# A minibinder for a response regulator receiver protein

The target was a response regulator receiver protein from Methanomicrobiaceae.

Target sequence: MSGDVERSADDPVKILIVEDDAIIAMDMEQVLNGKGYKVVGRVDRGEKALDAVEEKKPDIVLMDINIKGSLNGIDVAKMLLNDIHIKVIYVTAYSDVNMKEKAFETEPVGYLIKPVRETELIDMIRQATGGDS

Starting binder: DKQRRIQRLIIRYRQFRDEFYEFIYRDIRAFYRRFDRRYKRAKSPEERRRIFEERQRAFQKFRNRYRKRYYRYLERLQFRYYEIRESRR

A model of the two together, with the target as the first chain:
Amino acid sequence: MSGDVERSADDPVKILIVEDDAIIAMDMEQVLNGKGYKVVGRVDRGEKALDAVEEKKPDIVLMDINIKGSLNGIDVAKMLLNDIHIKVIYVTAYSDVNMKEKAFETEPVGYLIKPVRETELIDMIRQATGGDS
Amino acid sequence: DKQRRIQRLIIRYRQFRDEFYEFIYRDIRAFYRRFDRRYKRAKSPEERRRIFEERQRAFQKFRNRYRKRYYRYLERLQFRYYEIRESRR
């Protein structure tokens, strides 16, 4: 498929990272910034994720399910369902069938199991932004 | 300084996630190959179902082993990160 959509450096794809492990979050940020994406924030809890989405208006949210606070990543994704411009890719250490089924009720564009290789992360984001603007 | 020490942890995590994936990939391929051969040789639907059930149980044990290893590594990494953050240098 020749559906790779390149955005200019003037309007990079904006990514919010929702991850409570700081080293994992910083690794993802370095990888994504190095590939021409713009990481607009890193948050470690659900309440802050909702605030950051409203403030930063990301195109993509990389969403861990197990995060700090009273809202987990699936709860946050449910609250984002009404915003058709935001795409959720789950990036989670592990999930059983029940957790995965609950996650898919939020209609994510991707579901990645940690540890995630750099190429897997980049390919998923390209697929999520391919053919869409 | 703290910034350099944290960067080294990020690089070590990066190496772990890349190596962990190659280790899992090798083991997953061998695991499926064993059951695939048995499944293809099965002579009845009952035998295929039994082989599938064995595969499911063995896969759960496989997943649990790698999940524990991943979580143990993350715990050690988080502890080192905390130590660096709390240091004065």

Every structure and every change in binding described here came from computer prediction, and none was measured at the bench.

## Along helix 1

Round 1 made the mutations R17M and Y21H in helix 1 of the parent, our name for the best binder so far. In this binder, the pair greatly reduced predicted binding. R17 had formed a salt bridge with the target's D27, and Y21 had rested against the target's R117. The variant could not be placed with confidence. Methionine cannot supply arginine's charge, which is a plausible cause, but Y21H may have contributed.

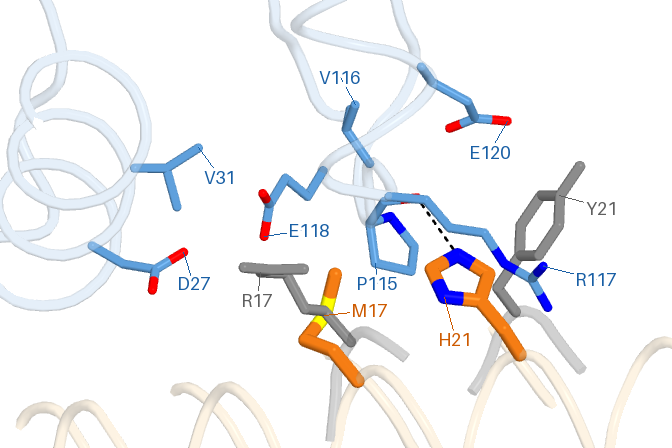
R17M and Y21H near the target's D27, P115 and R117, with old side chains in gray, new ones in orange and target residues in blue. In every panel, a dashed line is a polar contact in that particular model; only those that persist from model to model count as bonds in the text.

Round 2 tried I6Y and R17E. Predicted binding under these mutations was severely impaired, again with no dependable structure of the complex. I6 had lain against the target's M26, and tyrosine is much bulkier. My stronger suspicion falls on R17E, which put a negative charge where the target's D27 had been paired with a positive one.

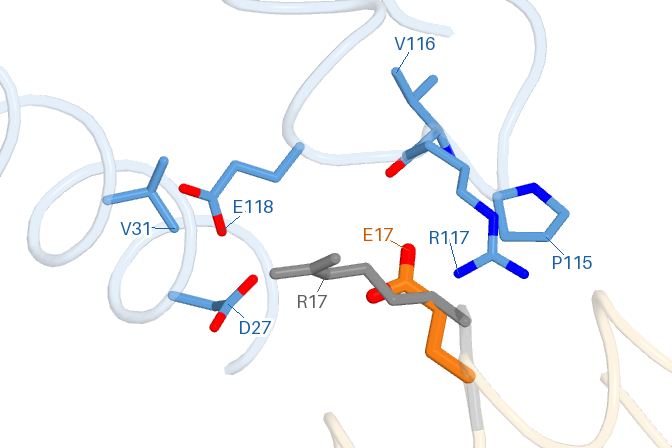
R17E beside the target's D27, V116 and E118.

Round 3 brought I6T and E22S, and the modelled interaction was undisturbed. Threonine still met the target's M26, while binder position 22 had no lasting contact before or after. A smaller, more polar residue seemed acceptable at position 6, but we kept the parent.

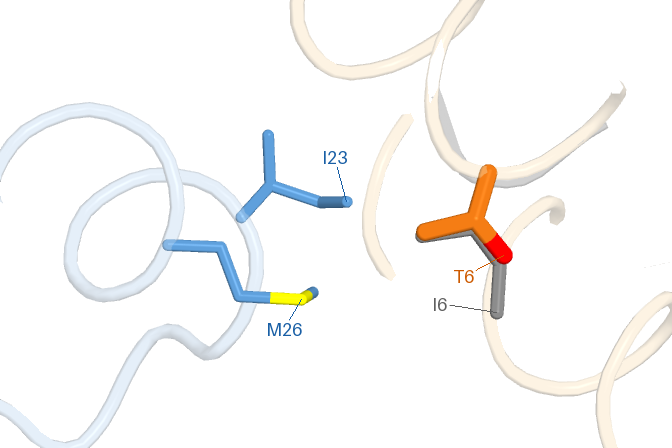
I6T next to the target's I23 and M26.

## Across both helices

Round 4 combined F20I in helix 1 with R63I, R67A and Q78L in helix 2. Together they did not appreciably alter predicted binding. The binder's I20 only grazed the target's P115, where phenylalanine had packed, and L78 lay against the target's D21 without glutamine's hydrogen bond. Meanwhile, the binder's I63 and A67 both found the target's Y94. Gains and losses may have cancelled, and the parent stayed.

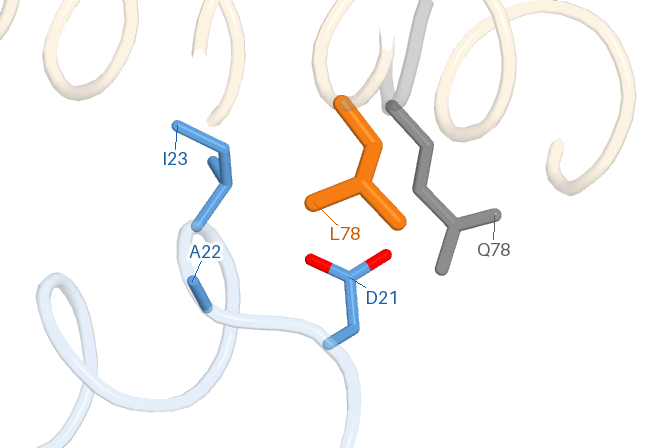
Q78L by the target's D21, A22 and I23.

Round 5 introduced Y13H and R67I. Predicted binding under this pair was improved, and the variant became the parent. Histidine kept tyrosine's packing against the target's I23, I24 and D27, and added a hydrogen bond to D27. The binder's I67 brushed the target's K114 and P115, where arginine had made no stable contact, and its R63 gained a hydrogen bond to the K114 backbone. Removing a positive charge near that lysine may have helped, though we cannot divide the credit.

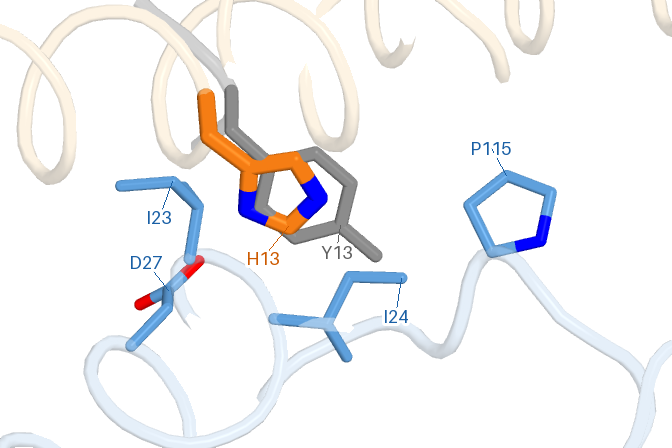
Y13H among the target's I23, I24 and D27.

Round 6 changed four residues: Q7H, L77V, Q78E and Y81L. Due to these mutations, the predicted interaction was badly undermined, leaving no trustworthy pose. In the parent, Q7 hydrogen-bonded to the target's Q30, L77 skimmed its I23, Q78 sat against its D21, and Y81 covered its A22, I23 and M26. An acid beside D21 and the loss of a broad ring were both plausible liabilities.

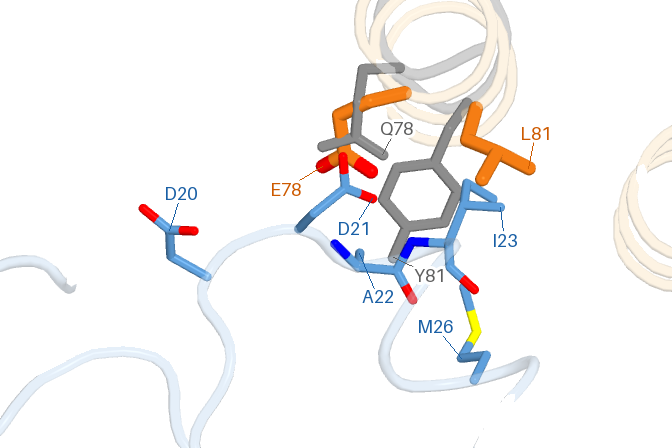
Q78E and Y81L, laid onto the parent's pose, near the target's D21, A22, I23 and M26.

Round 7 made Y21A, E22D and I24M in helix 1, with R63Y in helix 2. In this binder, the set boosted predicted binding, and all four were carried forward. The binder's Y63 kept arginine's hydrogen bond to the target's K114 backbone and its contact with I113, while spreading over A93, S95 and K114.

On helix 1, the binder's D22 formed a salt bridge with the target's R117, and M24 reached the target's P115, both from previously unengaged positions. A21 gave up tyrosine's hydrogen bond to the P115 backbone but still packed there, and the binder's R17 now bonded to the target's V116 backbone. I read this as a closer fit along the target's loop, with no single mutation shown to be responsible.

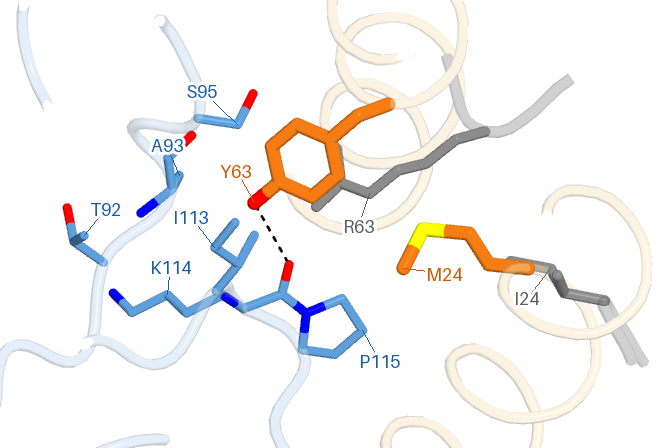
R63Y and I24M against the target's A93, S95, I113, K114 and P115.

## Around the target's D21 and D27

Round 8 paired R17H with Q78E. Predicted binding under these mutations was impaired. Histidine retained the hydrogen bond to the target's V116 backbone, but, being shorter and mostly neutral, lost the salt bridge to D27. The binder's E78 brought its negative charge close to the target's D21. Either change, or both, could have spoiled the match with this acidic surface.

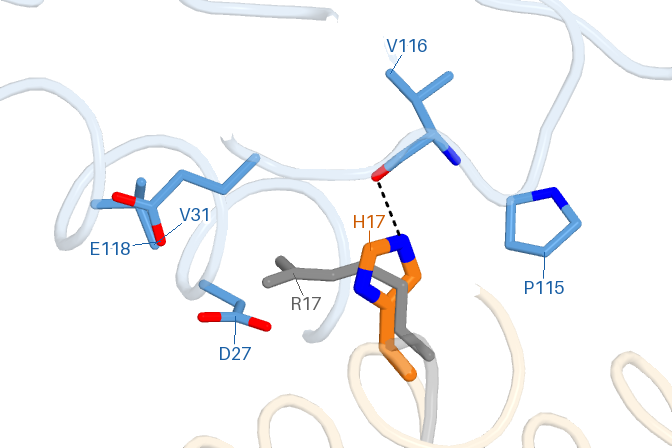
R17H near the target's D27, P115 and V116.

Round 9 tried F20L and Q78N. Due to this pair, the modelled interaction was reinforced, giving us a new parent. Leucine packed against the target's P115, as phenylalanine had. Asparagine hydrogen-bonded to the target's D21, which glutamine had merely touched in the parent, and the binder's Y70 gained contact with the target's I24 and K114. A short, neutral donor makes sense beside an aspartate, although Q78N was never tested alone.

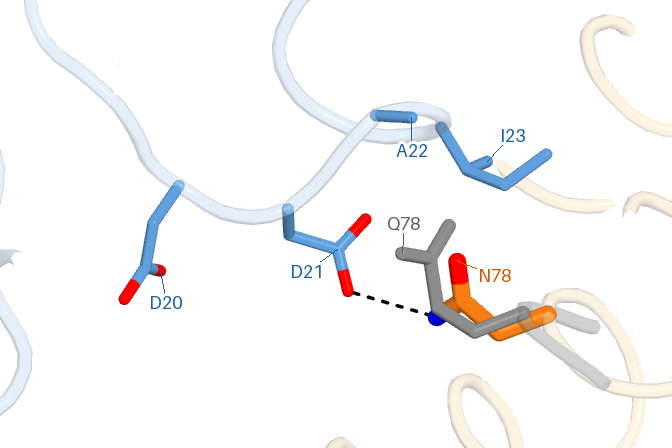
Q78N beside the target's D20, D21, A22 and I23.

Round 10 made I10V and N64D, which left predicted binding essentially unaltered. Valine, one carbon smaller, stayed on the target's M26 and D27 but no longer reached Q30, apparently at little cost. Binder position 64 made no persistent contact in either form. The parent was retained.

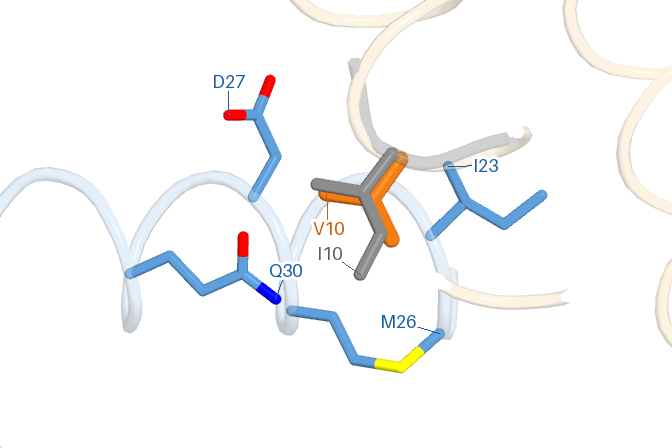
I10V facing the target's M26, D27 and Q30.

## The aromatic residues and their neighbors

Round 11 introduced D18M and Y70M. Predicted binding under these mutations was heavily impaired. D18 had hydrogen-bonded to the backbone of the target's E118, despite their like charges, and Y70 had packed against the target's I24, K114 and P115. Neither methionine held a contact, and the binder shifted, losing the contacts of its I6 and Q7 with the target's M26 and Q30. Perhaps a flexible chain could not replace a ring that bridged the target's helix and loop.

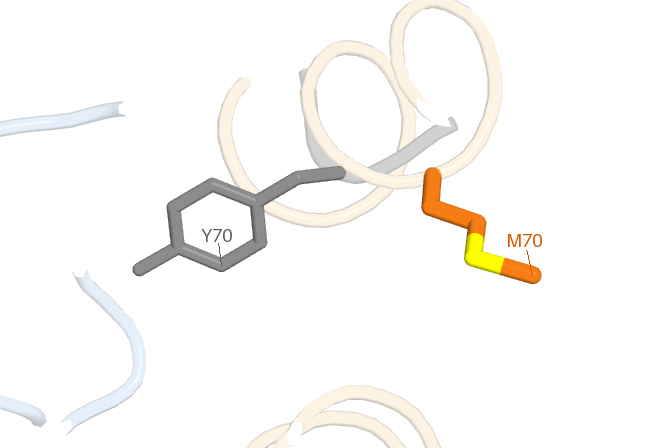
Y70M, with the old binder laid onto the new pose and no target residue close enough to be drawn.

Round 12 tested Y25W and Y71A. The predicted interaction was largely undisturbed, so the parent stood. Tryptophan lost tyrosine's hydrogen bond to the target's E120 and hardly met that residue, while alanine gave up the hydrogen bond to the target's K114. Neither bond appeared essential, perhaps because water can satisfy such polar groups too.

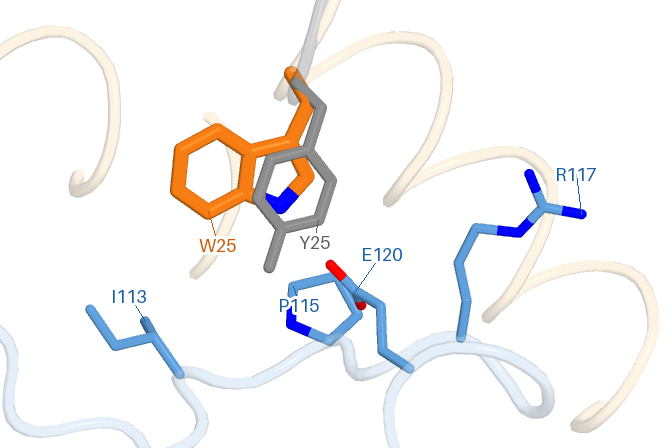
Y25W near the target's P115, R117 and E120.

Round 13 installed tryptophans with I10W and Y81W. In this binder, they reduced predicted binding. W10 touched the target's Q30 but lost isoleucine's contacts with M26 and D27. W81 stayed on the target's I23 and M26 but lost A22. The hydrogen bonds from the binder's Q7 and R14 to the target's Q30 also disappeared, suggesting that the extra bulk prevented a close fit to this target helix.

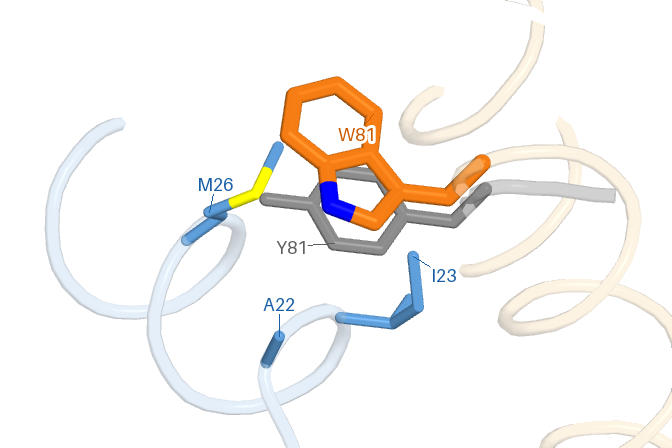
Y81W over the target's A22, I23 and M26.

Round 14 made Q56R and L74I, both in helix 2. Predicted binding was preserved, and neither was adopted. Arginine packed against the target's V97, which glutamine had only skimmed. Isoleucine kept leucine's contact with the target's I24 but lost I23, and the binder's Y71 picked up I24. This looked like an even exchange of packing.

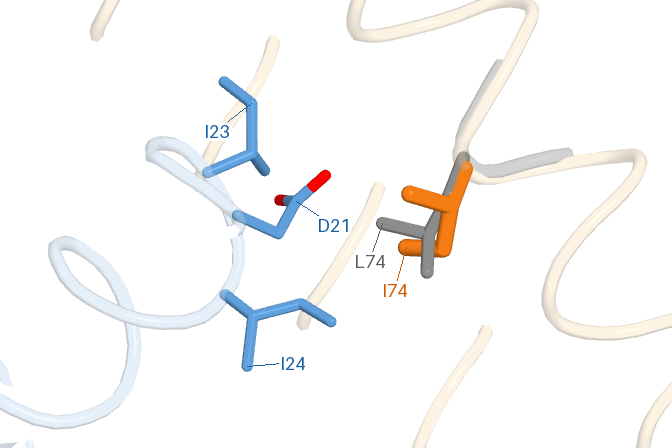
L74I by the target's D21, I23 and I24.

## Polar contacts and the target's K114 to E120 stretch

Round 15 combined D18V and N78S. The modelled interaction was essentially undisturbed, and the parent remained. Valine lost the hydrogen bond to the target's E118 backbone but also removed a like-charge pairing. Serine still hydrogen-bonded to the target's D21, so another small donor could apparently serve. Tolerance at position 18 also pointed toward Y70M as the likelier problem in round 11.

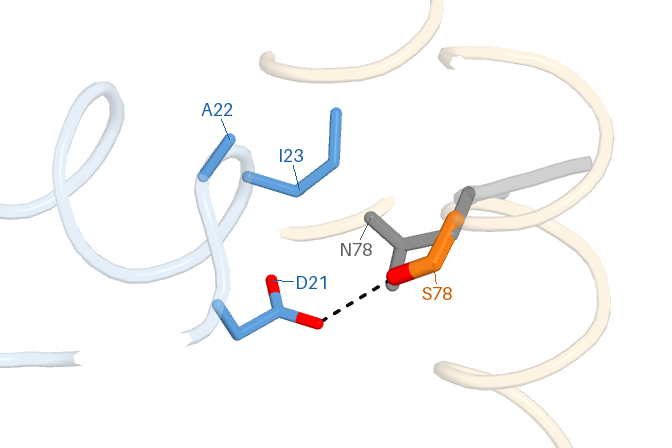
N78S next to the target's D21, A22 and I23.

Round 16 brought H13F and R17K. In this binder, they did not noticeably alter predicted binding, and we kept neither. Phenylalanine covered the target's I23, I24 and D27 without histidine's hydrogen bond, which cautions us against crediting that bond for round 5. Lysine kept both the salt bridge to the target's D27 and the hydrogen bond to its V116 backbone.

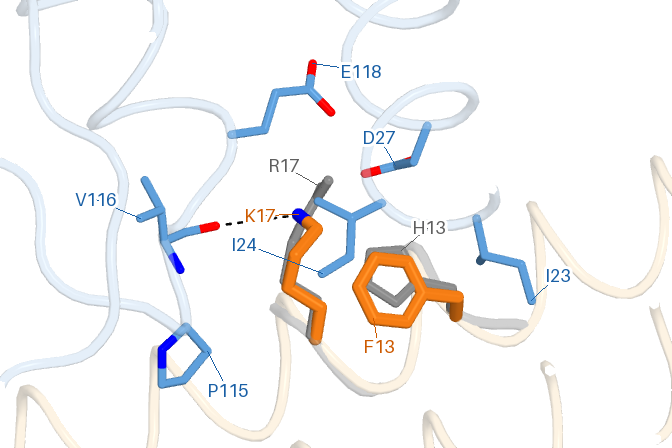
H13F and R17K near the target's I23, I24, D27 and V116.

Round 17 replaced adjacent tyrosines with Y70S and Y71L. Predicted binding under this pair was sharply impaired. Position 70 lost its packing on the target's I24, K114 and P115, position 71 lost its hydrogen bond to K114, and the binder's R17 let go of the target's V116. Since alanine had been tolerated at 71, I infer that losing Y70 mattered most.

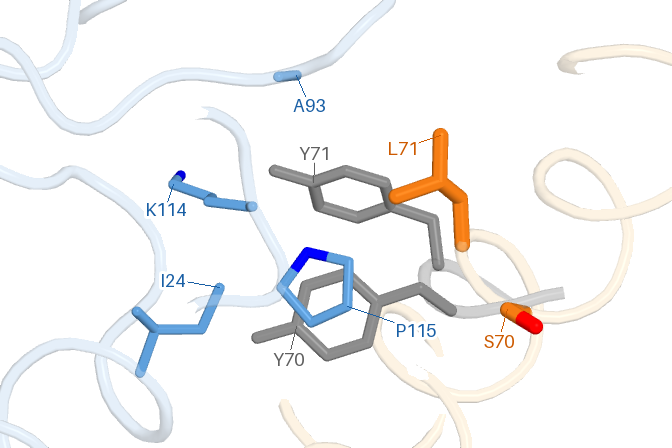
Y70S and Y71L by the target's I24, K114 and P115.

Round 18 made I6L, R17K, D22E and Y25L in helix 1. The predicted interaction was about undisturbed, leaving the parent in place. L6 lost the target's M26, E22 lost the salt bridge to the target's R117, and L25 lost the hydrogen bond to its E120. K17 held the target's V116 backbone but this time made no salt bridge to D27. The contacts do not explain why so many losses cost so little.

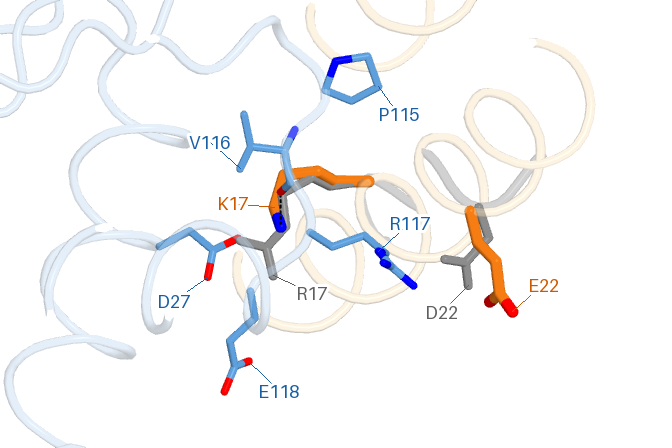
R17K and D22E near the target's D27, V116 and R117.

Round 19 combined D18G, A21N, Y71V and Y81P. In this binder, they drastically reduced predicted binding, and no reliable pose emerged. The replaced residues had contacted the target's E118, P115 and R117, K114, and the patch around I23, respectively. Glycine and proline both tend to destabilize helices, so the binder's own shape may have suffered along with those contacts.

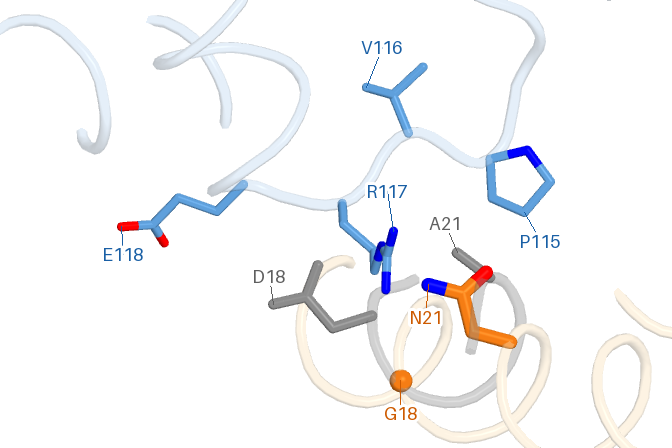
A21N and D18G, laid onto the parent's pose, near the target's P115, R117 and E118.

## The whole interface

The best design was the one from round 9, carrying Y13H, F20L, Y21A, E22D, I24M, R63Y, R67I and Q78N. Its predicted binding was far better than the starting binder's, and its interface was modelled with confidence.

Final binder: DKQRRIQRLIIRHRQFRDELADFMYRDIRAFYRRFDRRYKRAKSPEERRRIFEERQRAFQKFYNRYIKRYYRYLERLNFRYYEIRESRR

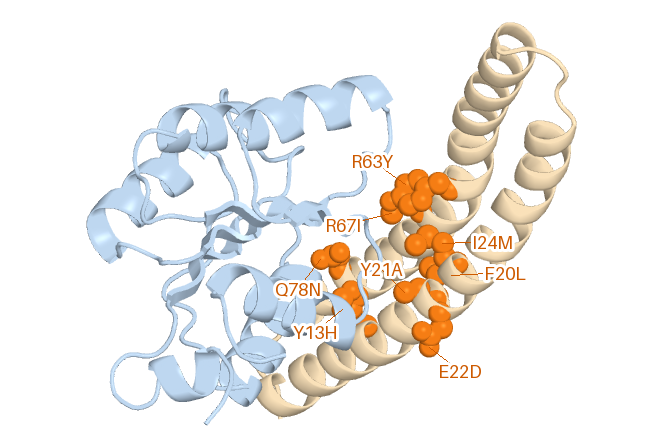
The final complex, with the target in pale blue, the binder in pale orange and side chains that differ from the start as orange spheres.

So what did this target want? At its D27, the predictions favored positive charge, supplied by the binder's R14 and R17. Lysine also served at 17, even without a constant salt bridge. At the target's D21, they favored a small, neutral hydrogen-bond donor in position 78, asparagine or serine.

Over the target's I23, I24 and M26, the predictions favored moderately sized packing groups: isoleucine or valine at binder position 10, a ring at 13, leucine or isoleucine at 74, and tyrosine at 81. Along the target's I113 to R117, they favored keeping the binder's Y70, whose replacement accompanied a large loss both times. They also favored the combination of Y63, I67, L20, A21 and M24, with D22 facing the target's R117. Binder positions 6, 18, 22, 25 and 71 each tolerated some change.

The predictions argued against losing the positive charge at 17, placing an acid at 78, removing the ring at 70, putting tryptophans at 10 and 81 together, and introducing helix breakers. Because every round changed several residues, each of these preferences remains an inference.